Side-chain replacements in a minibinder against an L,D-transpeptidase domain

This site asks a binder to cover exposed nonpolar side chains while also satisfying the arginines and glutamates interleaved with them, since burying a charge without a partner is costly. It lies across strands and loops of an L,D-TPase catalytic domain-containing protein from Verrucomicrobiales. All structures here are models, and all binding effects are computed from them rather than measured.

Target sequence: MRPSPANRTWPEADTRIEVSIQEQALTLFKNEERQFSVPVSTGAKGIGFSEGSYQTPTGRFVIRERIGEGAPLHTFFKGRRPLGIGSSQSEDAILTRILWLEGLDEENSNTYRRYIYFHGTHEEDLIGRPASHGCIRLNNGDMLNLFAQVPLFTRVDIIK

Starting binder, 64 residues: MDDEERVLYYMKYILDSIFEIIDEIKDVIEKGNDSDYFEFLIERLSNYIKYFLKLFKYYIKLRQ

Predicted starting complex, target first:
């Protein structure tokens, strides 16, 4: 049964993220008004949907999980568990915050199982060009700022 | 999917996440280690319960 128009407002409908693979940029919208745009680094091997491919999927997604609330900037995460700042870690380390994507299209439906995140990185000098294993990397300050403004089930569009 | 179906779907999703967090808390208690990780999990659980309650309030409005 369909509710009246006044009762159809989805509580998280106001926020949307758009990622452009071509531009290596992420833009946050609220009520379809641009709030900010920041550079990102997506998969080194371009666009794709295969597990282990170093490719970033495209299409429609939602933020399924938010991990890292309260942790200091530059906190290192392994297995989604915070391990602190300055821990020994690889170049592909996951820092600061995790926003975990779930695909809404048939083609990208495996995205959650591929562990495709927005996250911070040690490799801030590579931001602006494809360099990840498939995740969308941000400068750590930008990742912290984004996380603070992105609730669960925020819609995400990743476009060419 | 209509709004009611979608809200129920997301409520189930969050509930599944809550159960997973609770299971991990139980594991941490059982192993008796890492109070910092315990605090992290408690904070995450609290936030997810708040999300569930927000969706539940919306769901009730839809049924009125």
């Amino acid at each position: 049964m369909r509710p009246s128009p006044a009762n159809r407002t989805w509580p998280e409908a106001d926020t949307r993220i758009e990622v452009s693979i071509q531009e290596q940029a992420l833009t946050l919208f609220k009520n379809e008004e641009r709030q900010f745009s920041v550079p990102v680094s997506t998969g080194a091997k371009g666009i794709g949907f295969s597990e282990g491919s170093y490719q970033t999927p495209t299409g429609r997604f939602v933020i399924r999980e938010r991990i890292g609330e309260g942790a200091p900037l530059h906190t290192f995460f392994k297995g989604r568990r915070p391990l602190g700042i300055g821990s020994s870690q690889s170049e592909d380390a996951i820092l600061t915050r995790i926003l975990w994507l779930e695909g809404l299209d048939e083609e990208n439906s495996n995205t959650y199982r591929r562990y495709i995140y927005f996250h911070g990185t040690h490799e801030e000098d590579l931001i602006g060009r494809p360099a990840s294993h498939g995740c969308i990397r941000l400068n750590n300050g930008d990742m912290l700022n984004l996380f603070a403004q992105v609730p669960l089930f925020t819609r995400v569009d990743i476009i060419k | 999917m209509d709004d009611e179906e979608r809200v129920l779907y997301y409520m189930k999703y969050i509930l599944d996440s809550i159960f997973e967090i609770i299971d991990e808390i139980k594991d941490v208690i059982e192993k008796g280690n890492d109070s910092d990780y315990f605090e992290f999990l408690i904070e995450r659980l609290s936030n997810y319960i708040k999300y569930f309650l927000k969706l539940f309030k919306y769901y009730i409005k839809l049924r009125q």

The binder presents two helices. The first meets target Trp10, Arg64 and Phe153, while the second runs from target Arg81 and Pro82, past Glu65 and Leu152, to Pro11. Each step modifies the template, meaning the best design so far.

Under the first replacements, tyrosine 10 to proline and lysine 54 to arginine, predicted binding is better. In the binder's first helix, Pro10 keeps the tyrosine's contacts with target Trp10 and Phe153. In the second, Arg54 retains a salt bridge to target Glu12. These similar contacts do not explain the gain, especially as proline usually strains a helix. Both replacements enter the template.

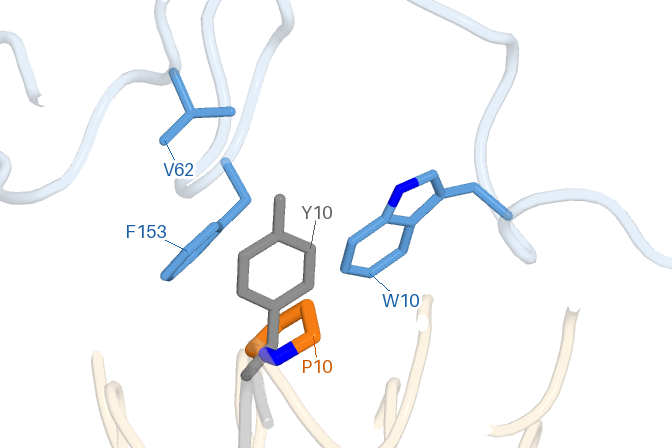
Tyrosine 10 to proline is shown near target Trp10 and Phe153, with the old side chain gray, the new one orange and target residues blue. Throughout, dashed lines are the polar contacts of just the one model drawn; some don't hold up in repeat predictions, and the text doesn't count them.

The model indicates that asparagine 47 to glutamate strengthens the interface. The asparagine, midway along the second helix, rests against target Glu69, whereas the glutamate forms a salt bridge with target Arg66. That pairing apparently outweighs repulsion from Glu69, and the replacement is carried forward.

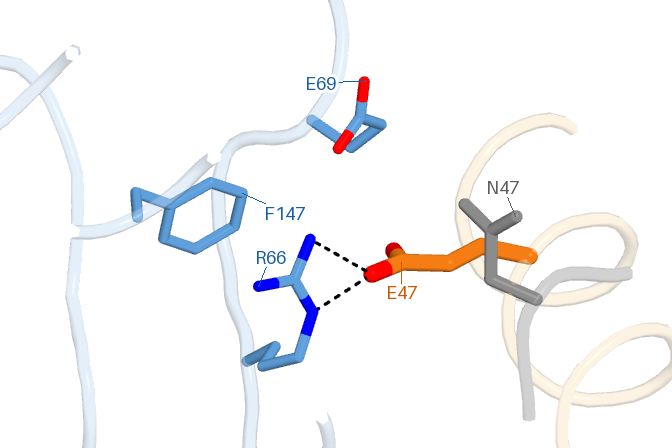
Asparagine 47 to glutamate is shown with target Arg66 and Glu69.

Tyrosine 58 to serine is flagged as probably binding far more loosely than the template. The ring near the end of the second helix lies against target Pro11 and Glu12, while serine finds no lasting contact, plausibly because it is too short.

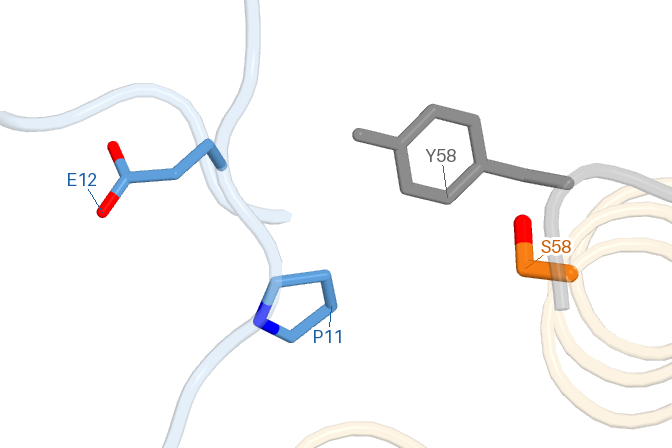
Tyrosine 58 to serine is shown with target Pro11 and Glu12.

Computationally, the binder carrying glutamate 5 to glutamine, aspartate 16 to tryptophan and tyrosine 48 to aspartate binds far less favorably than the template. It cannot be placed reliably on the target. Binder Tyr48 normally hydrogen-bonds to target Glu65 and the Arg66 backbone, so a short acid facing Glu65 is a likely cause, although this step does not isolate it.

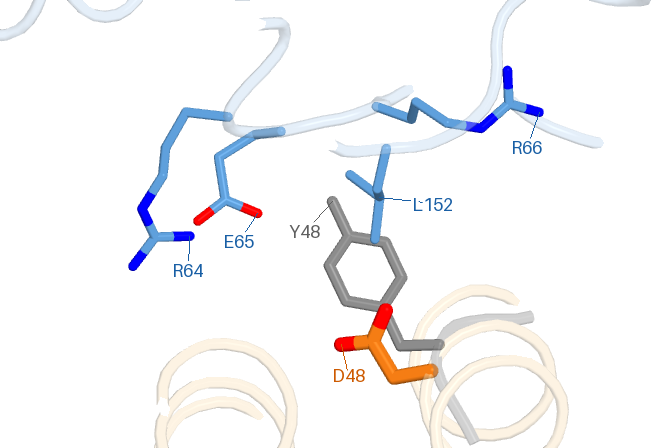
Tyrosine 48 to aspartate is overlaid on the earlier pose, beside target Glu65, Arg66 and Leu152.

With glutamate 47 to lysine, tyrosine 48 to tryptophan and arginine 54 to isoleucine, the predicted hold on the target loosens greatly. No dependable arrangement emerges. Lysine would face target Arg66 with a like charge, and tryptophan lacks the hydroxyl that suits target Glu65, so several losses may combine.

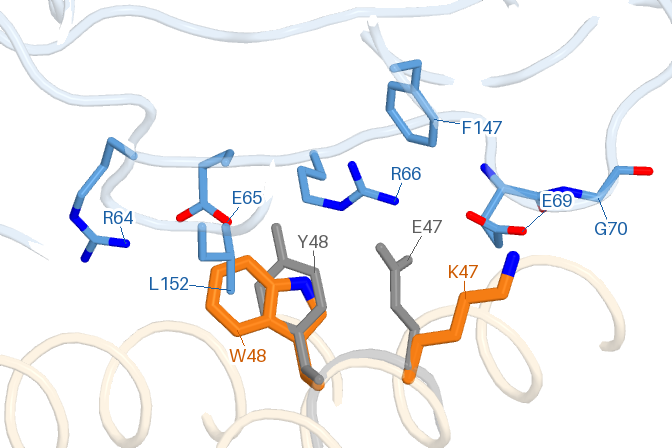
Tyrosine 48 to tryptophan and glutamate 47 to lysine are overlaid on the earlier pose, near target Glu65, Arg66 and Glu69.

For glutamate 5 to aspartate, tyrosine 37 to asparagine and phenylalanine 40 to tryptophan, the model reports severely impaired binding. Early in the second helix, binder Tyr37 covers target Arg81 and Pro82, and binder Phe40 sits among target Ile67, Gly68, Phe77 and Pro82. Afterwards the binder shifts, its Asp5 and Asn37 disengage, and its Trp40 reaches only Arg81. The larger ring may not fit this patch.

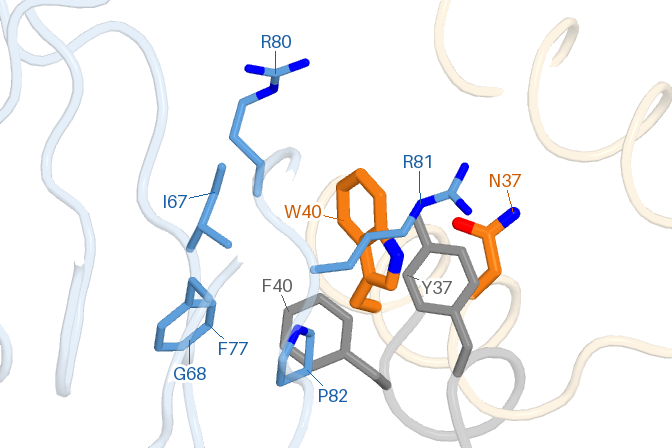
Phenylalanine 40 to tryptophan and tyrosine 37 to asparagine are shown with target Ile67, Phe77, Arg81 and Pro82.

Under arginine 44 to lysine and tyrosine 51 to leucine, predicted binding is far worse, and the binder's position becomes uncertain. In the template, Arg44 pairs with target Glu65, while Tyr51 hydrogen-bonds to target Arg66 and lies against target Trp10, Pro151 and Leu152. Preserving only charge and hydrophobicity at these positions seems insufficient.

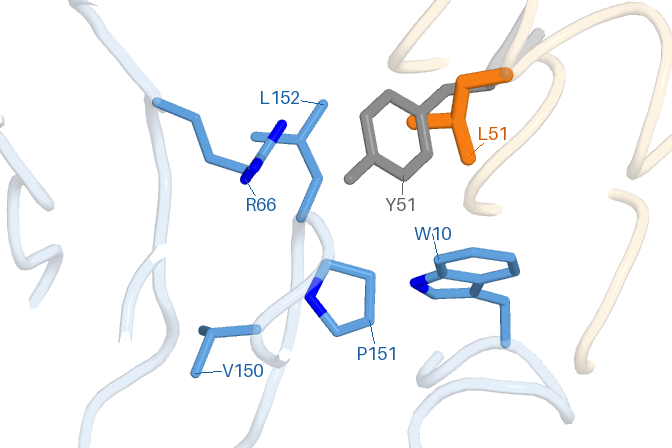
Tyrosine 51 to leucine is shown with target Trp10, Arg66, Pro151 and Leu152.

The model indicates that glutamate 47 to valine with arginine 54 to leucine weakens the interface. Leucine touches target Trp10, as the arginine does in this template, but valine merely rests on target Glu69. The lost salt bridge to target Arg66 is therefore the likelier cause.

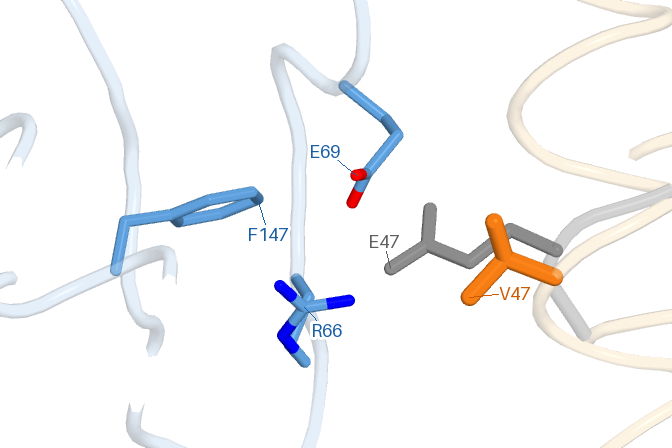
Glutamate 47 to valine is shown with target Arg66 and Glu69.

Tyrosine 9 to asparagine with phenylalanine 40 to serine is flagged as probably much looser than the template. Binder Asn9 only grazes target Pro3, where tyrosine lay against both Pro3 and Asn7. Binder Ser40 keeps just target Pro82, presumably leaving the nonpolar surface of Ile67 and Phe77 uncovered.

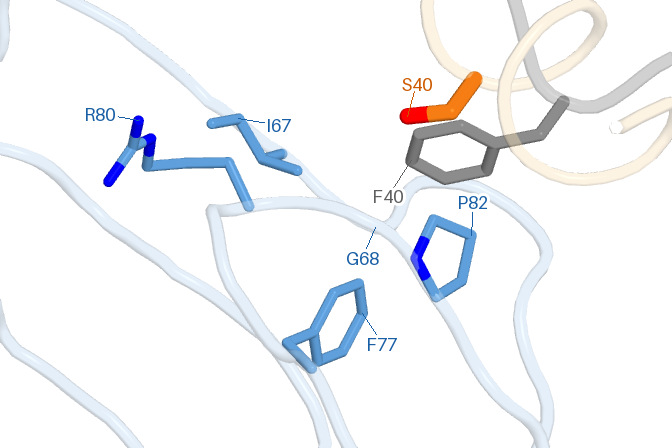
Phenylalanine 40 to serine is shown with target Ile67, Phe77 and Pro82.

Computationally, proline 10 to glutamate, phenylalanine 40 to leucine and tyrosine 51 to tryptophan together give far less favorable binding. In a shifted pose, binder Glu10 still meets target Phe153, but binder Leu40 leaves target Ile67 and Phe77 for Gly70 and Ala71. Binder Trp51 keeps nonpolar contacts yet loses the hydrogen bond to target Arg66. Any of the three could contribute.

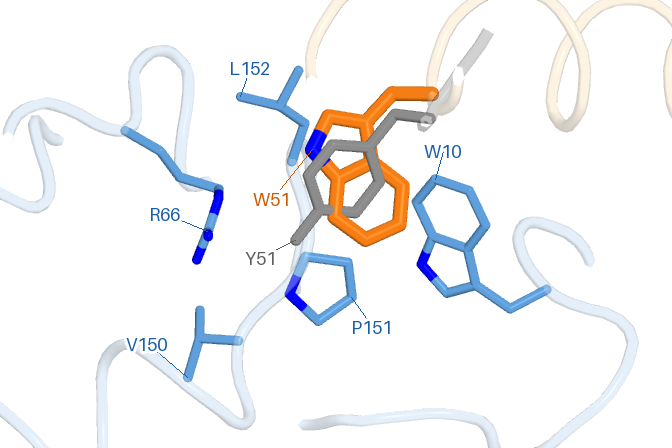
Tyrosine 51 to tryptophan is shown with target Trp10, Arg66, Pro151 and Leu152.

With arginine 44 to lysine alone, the modelled hold loosens sharply. The arginine forms a salt bridge with target Glu65, hydrogen-bonds to the Arg66 backbone and lies along Ile67, whereas lysine scarcely reaches any of them. Since the charge is unchanged, the reach and multiple hydrogen-bond donors of the flat guanidinium group appear to be what matters.

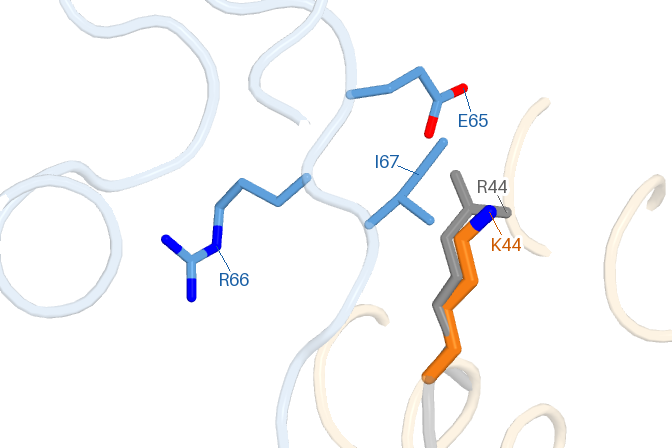
Arginine 44 to lysine is shown with target Glu65, Arg66 and Ile67.

For glutamate 5 to glutamine and valine 7 to methionine, the model reports impaired binding. At the start of the first helix, methionine touches target Pro11 as valine does, while glutamine drops the glutamate's hydrogen bond to target Asn7. The neutral amide may be the poorer acceptor, though the replacements are not separated.

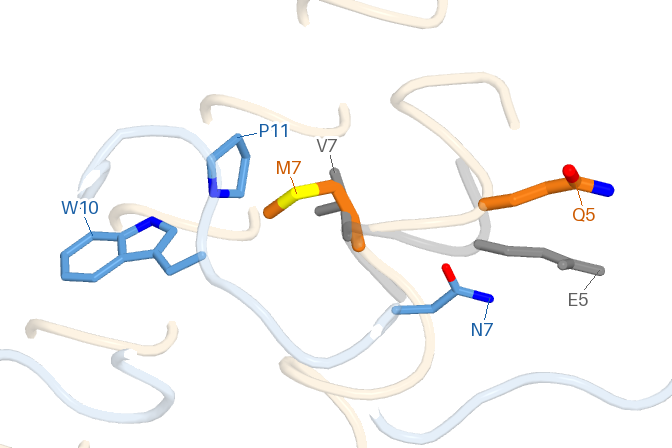
Valine 7 to methionine and glutamate 5 to glutamine are shown with target Asn7, Trp10 and Pro11.

Under arginine 44 to leucine, predicted binding is far worse, with no trustworthy placement of the binder. Leucine could in principle cover target Ile67, but it offers nothing to Glu65 or the Arg66 backbone, which suggests that nonpolar contact alone is inadequate here.

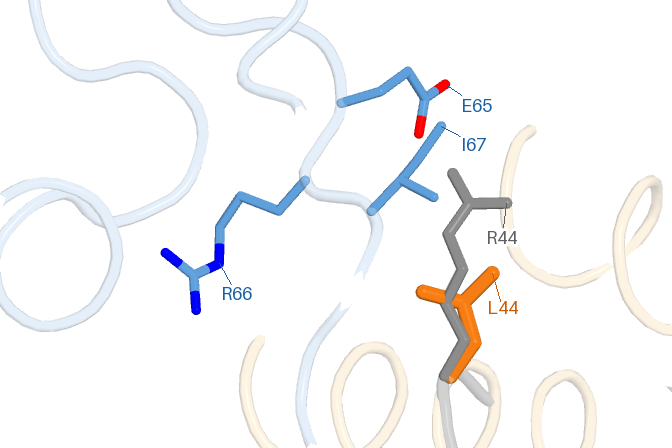
Arginine 44 to leucine is overlaid on the earlier pose, beside target Glu65, Arg66 and Ile67.

The model indicates that tyrosine 9 to serine, isoleucine 14 to glutamate and arginine 44 to tryptophan greatly weaken the interface. It settles on no clear complex. Besides removing the arginine's salt bridge, this step puts a charge where binder Ile14 meets target Leu152 and Phe153, probably a poor environment for a carboxylate.

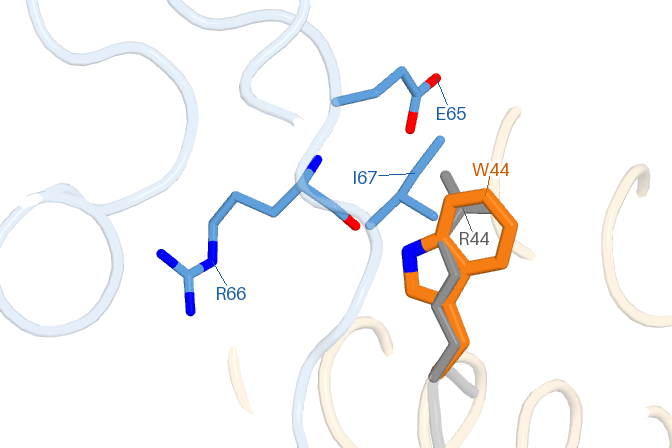
Arginine 44 to tryptophan is overlaid on the earlier pose, beside target Glu65, Arg66 and Ile67.

Glutamate 43 to phenylalanine is flagged as probably looser than the template. This second-helix glutamate touches target Glu69 despite their like charges, and the ring finds no stable partner. Trading a well-solvated acid for an unused hydrophobic group may account for the loss.

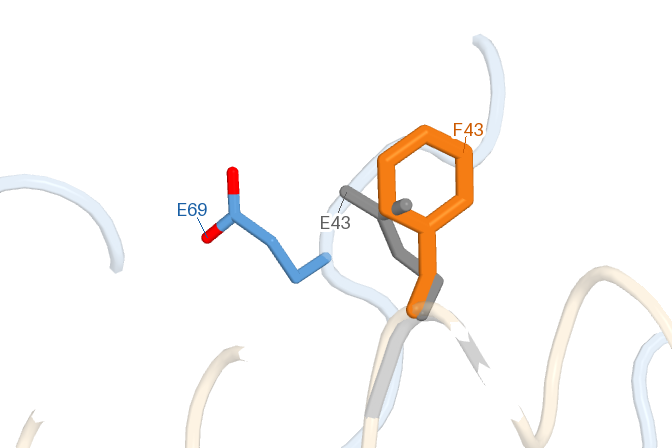
Glutamate 43 to phenylalanine is shown with target Glu69.

Computationally, the binder carrying proline 10 to valine, tyrosine 13 to alanine and leucine 55 to phenylalanine binds more favorably than the template. Binder Val10 and Ala13 both stay against target Phe153, and the Ala13 backbone hydrogen-bonds to target Arg64, on which the tyrosine had rested. Binder Phe55 inherits the leucine's contacts with target Trp10 and Pro11. A more regular helix, less crowding or broader aromatic packing could each help. All three replacements join the template.

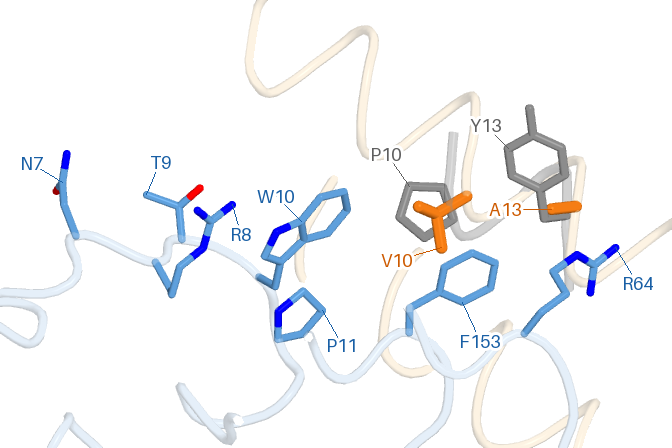
Tyrosine 13 to alanine and proline 10 to valine are shown with target Trp10, Arg64 and Phe153.

With tyrosine 58 to arginine, the predicted hold is essentially unchanged. Arginine gives up the ring's contact with target Pro11 and only brushes Trp10 and Glu12. A long side chain may suffice where serine does not, but the contacts leave the difference unexplained. The template keeps tyrosine.

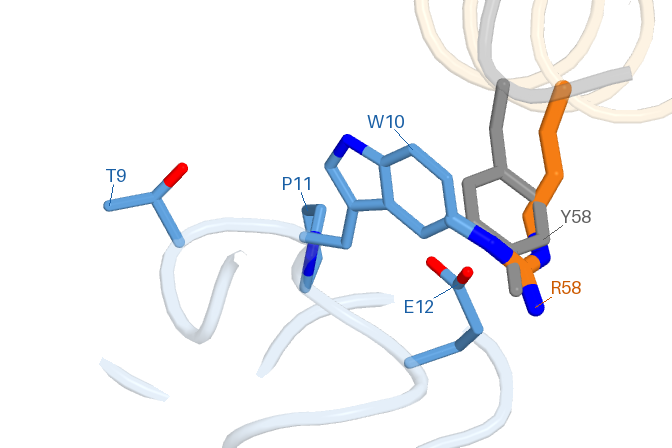
Tyrosine 58 to arginine is shown with target Trp10, Pro11 and Glu12.

For arginine 54 to lysine, the model reports impaired binding. Lysine exchanges contact with target Pro11 for a salt bridge to Glu12, but the binder moves, separating its Ser17 from target Glu65 and its Asp34 from target Arg81. The local gain seems to be outweighed by these distant losses.

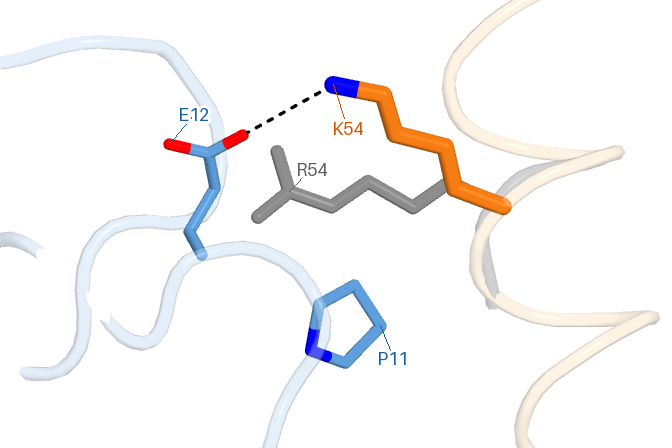
Arginine 54 to lysine is shown with target Pro11 and Glu12, the old binder overlaid on the new pose.

Under tyrosine 37 to aspartate, predicted binding is worse. The ring's packing against target Arg81 and Pro82 disappears, aspartate forms no salt bridge in its place, and the binder shifts. This position appears to need a broad surface more than a complementary charge.

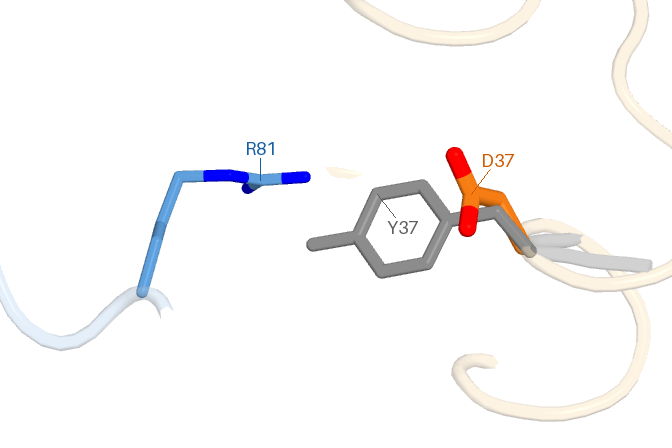
Tyrosine 37 to aspartate is shown with target Arg81, the old binder overlaid on the new pose.

The best design overall carries tyrosine 10 to valine, tyrosine 13 to alanine, asparagine 47 to glutamate, lysine 54 to arginine and leucine 55 to phenylalanine. It is predicted to bind far better than the starting binder, through a confidently modelled interface.

Final sequence: MDDEERVLYVMKAILDSIFEIIDEIKDVIEKGNDSDYFEFLIERLSEYIKYFLRFFKYYIKLRQ

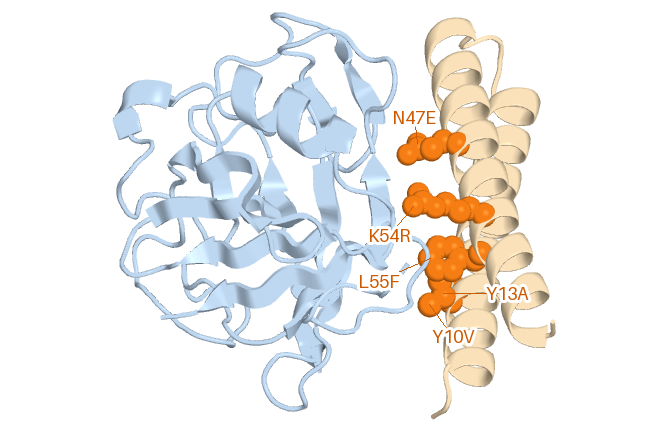
The final complex is shown with the target pale blue, the binder pale orange and side chains that differ from the start as orange spheres.

The predictions favor a binder whose second helix meets the target's Glu65 to Ile67 strand with well-matched polar groups. The clearest preferences, each supported by a single replacement, are binder Arg44 against target Glu65 and the Arg66 backbone, and binder Glu47 against the Arg66 side chain. Single replacements also support binder Tyr37, Glu43 and Arg54, and a large residue at position 58.

Combined steps suggest, less directly, keeping binder Phe40 on the patch around target Phe77, and binder Tyr48 and Tyr51, which both hydrogen-bond to the strand and cover target Leu152. They also favor the binder's compact nonpolar Val10, Ala13 and Ile14 around target Phe153, and its Phe55 against target Trp10 and Pro11. The predictions disfavor shrinking the second helix's aromatic side chains to small polar ones, removing the acid that faces target Arg66, and treating lysine as equivalent to arginine at binder position 44 or 54.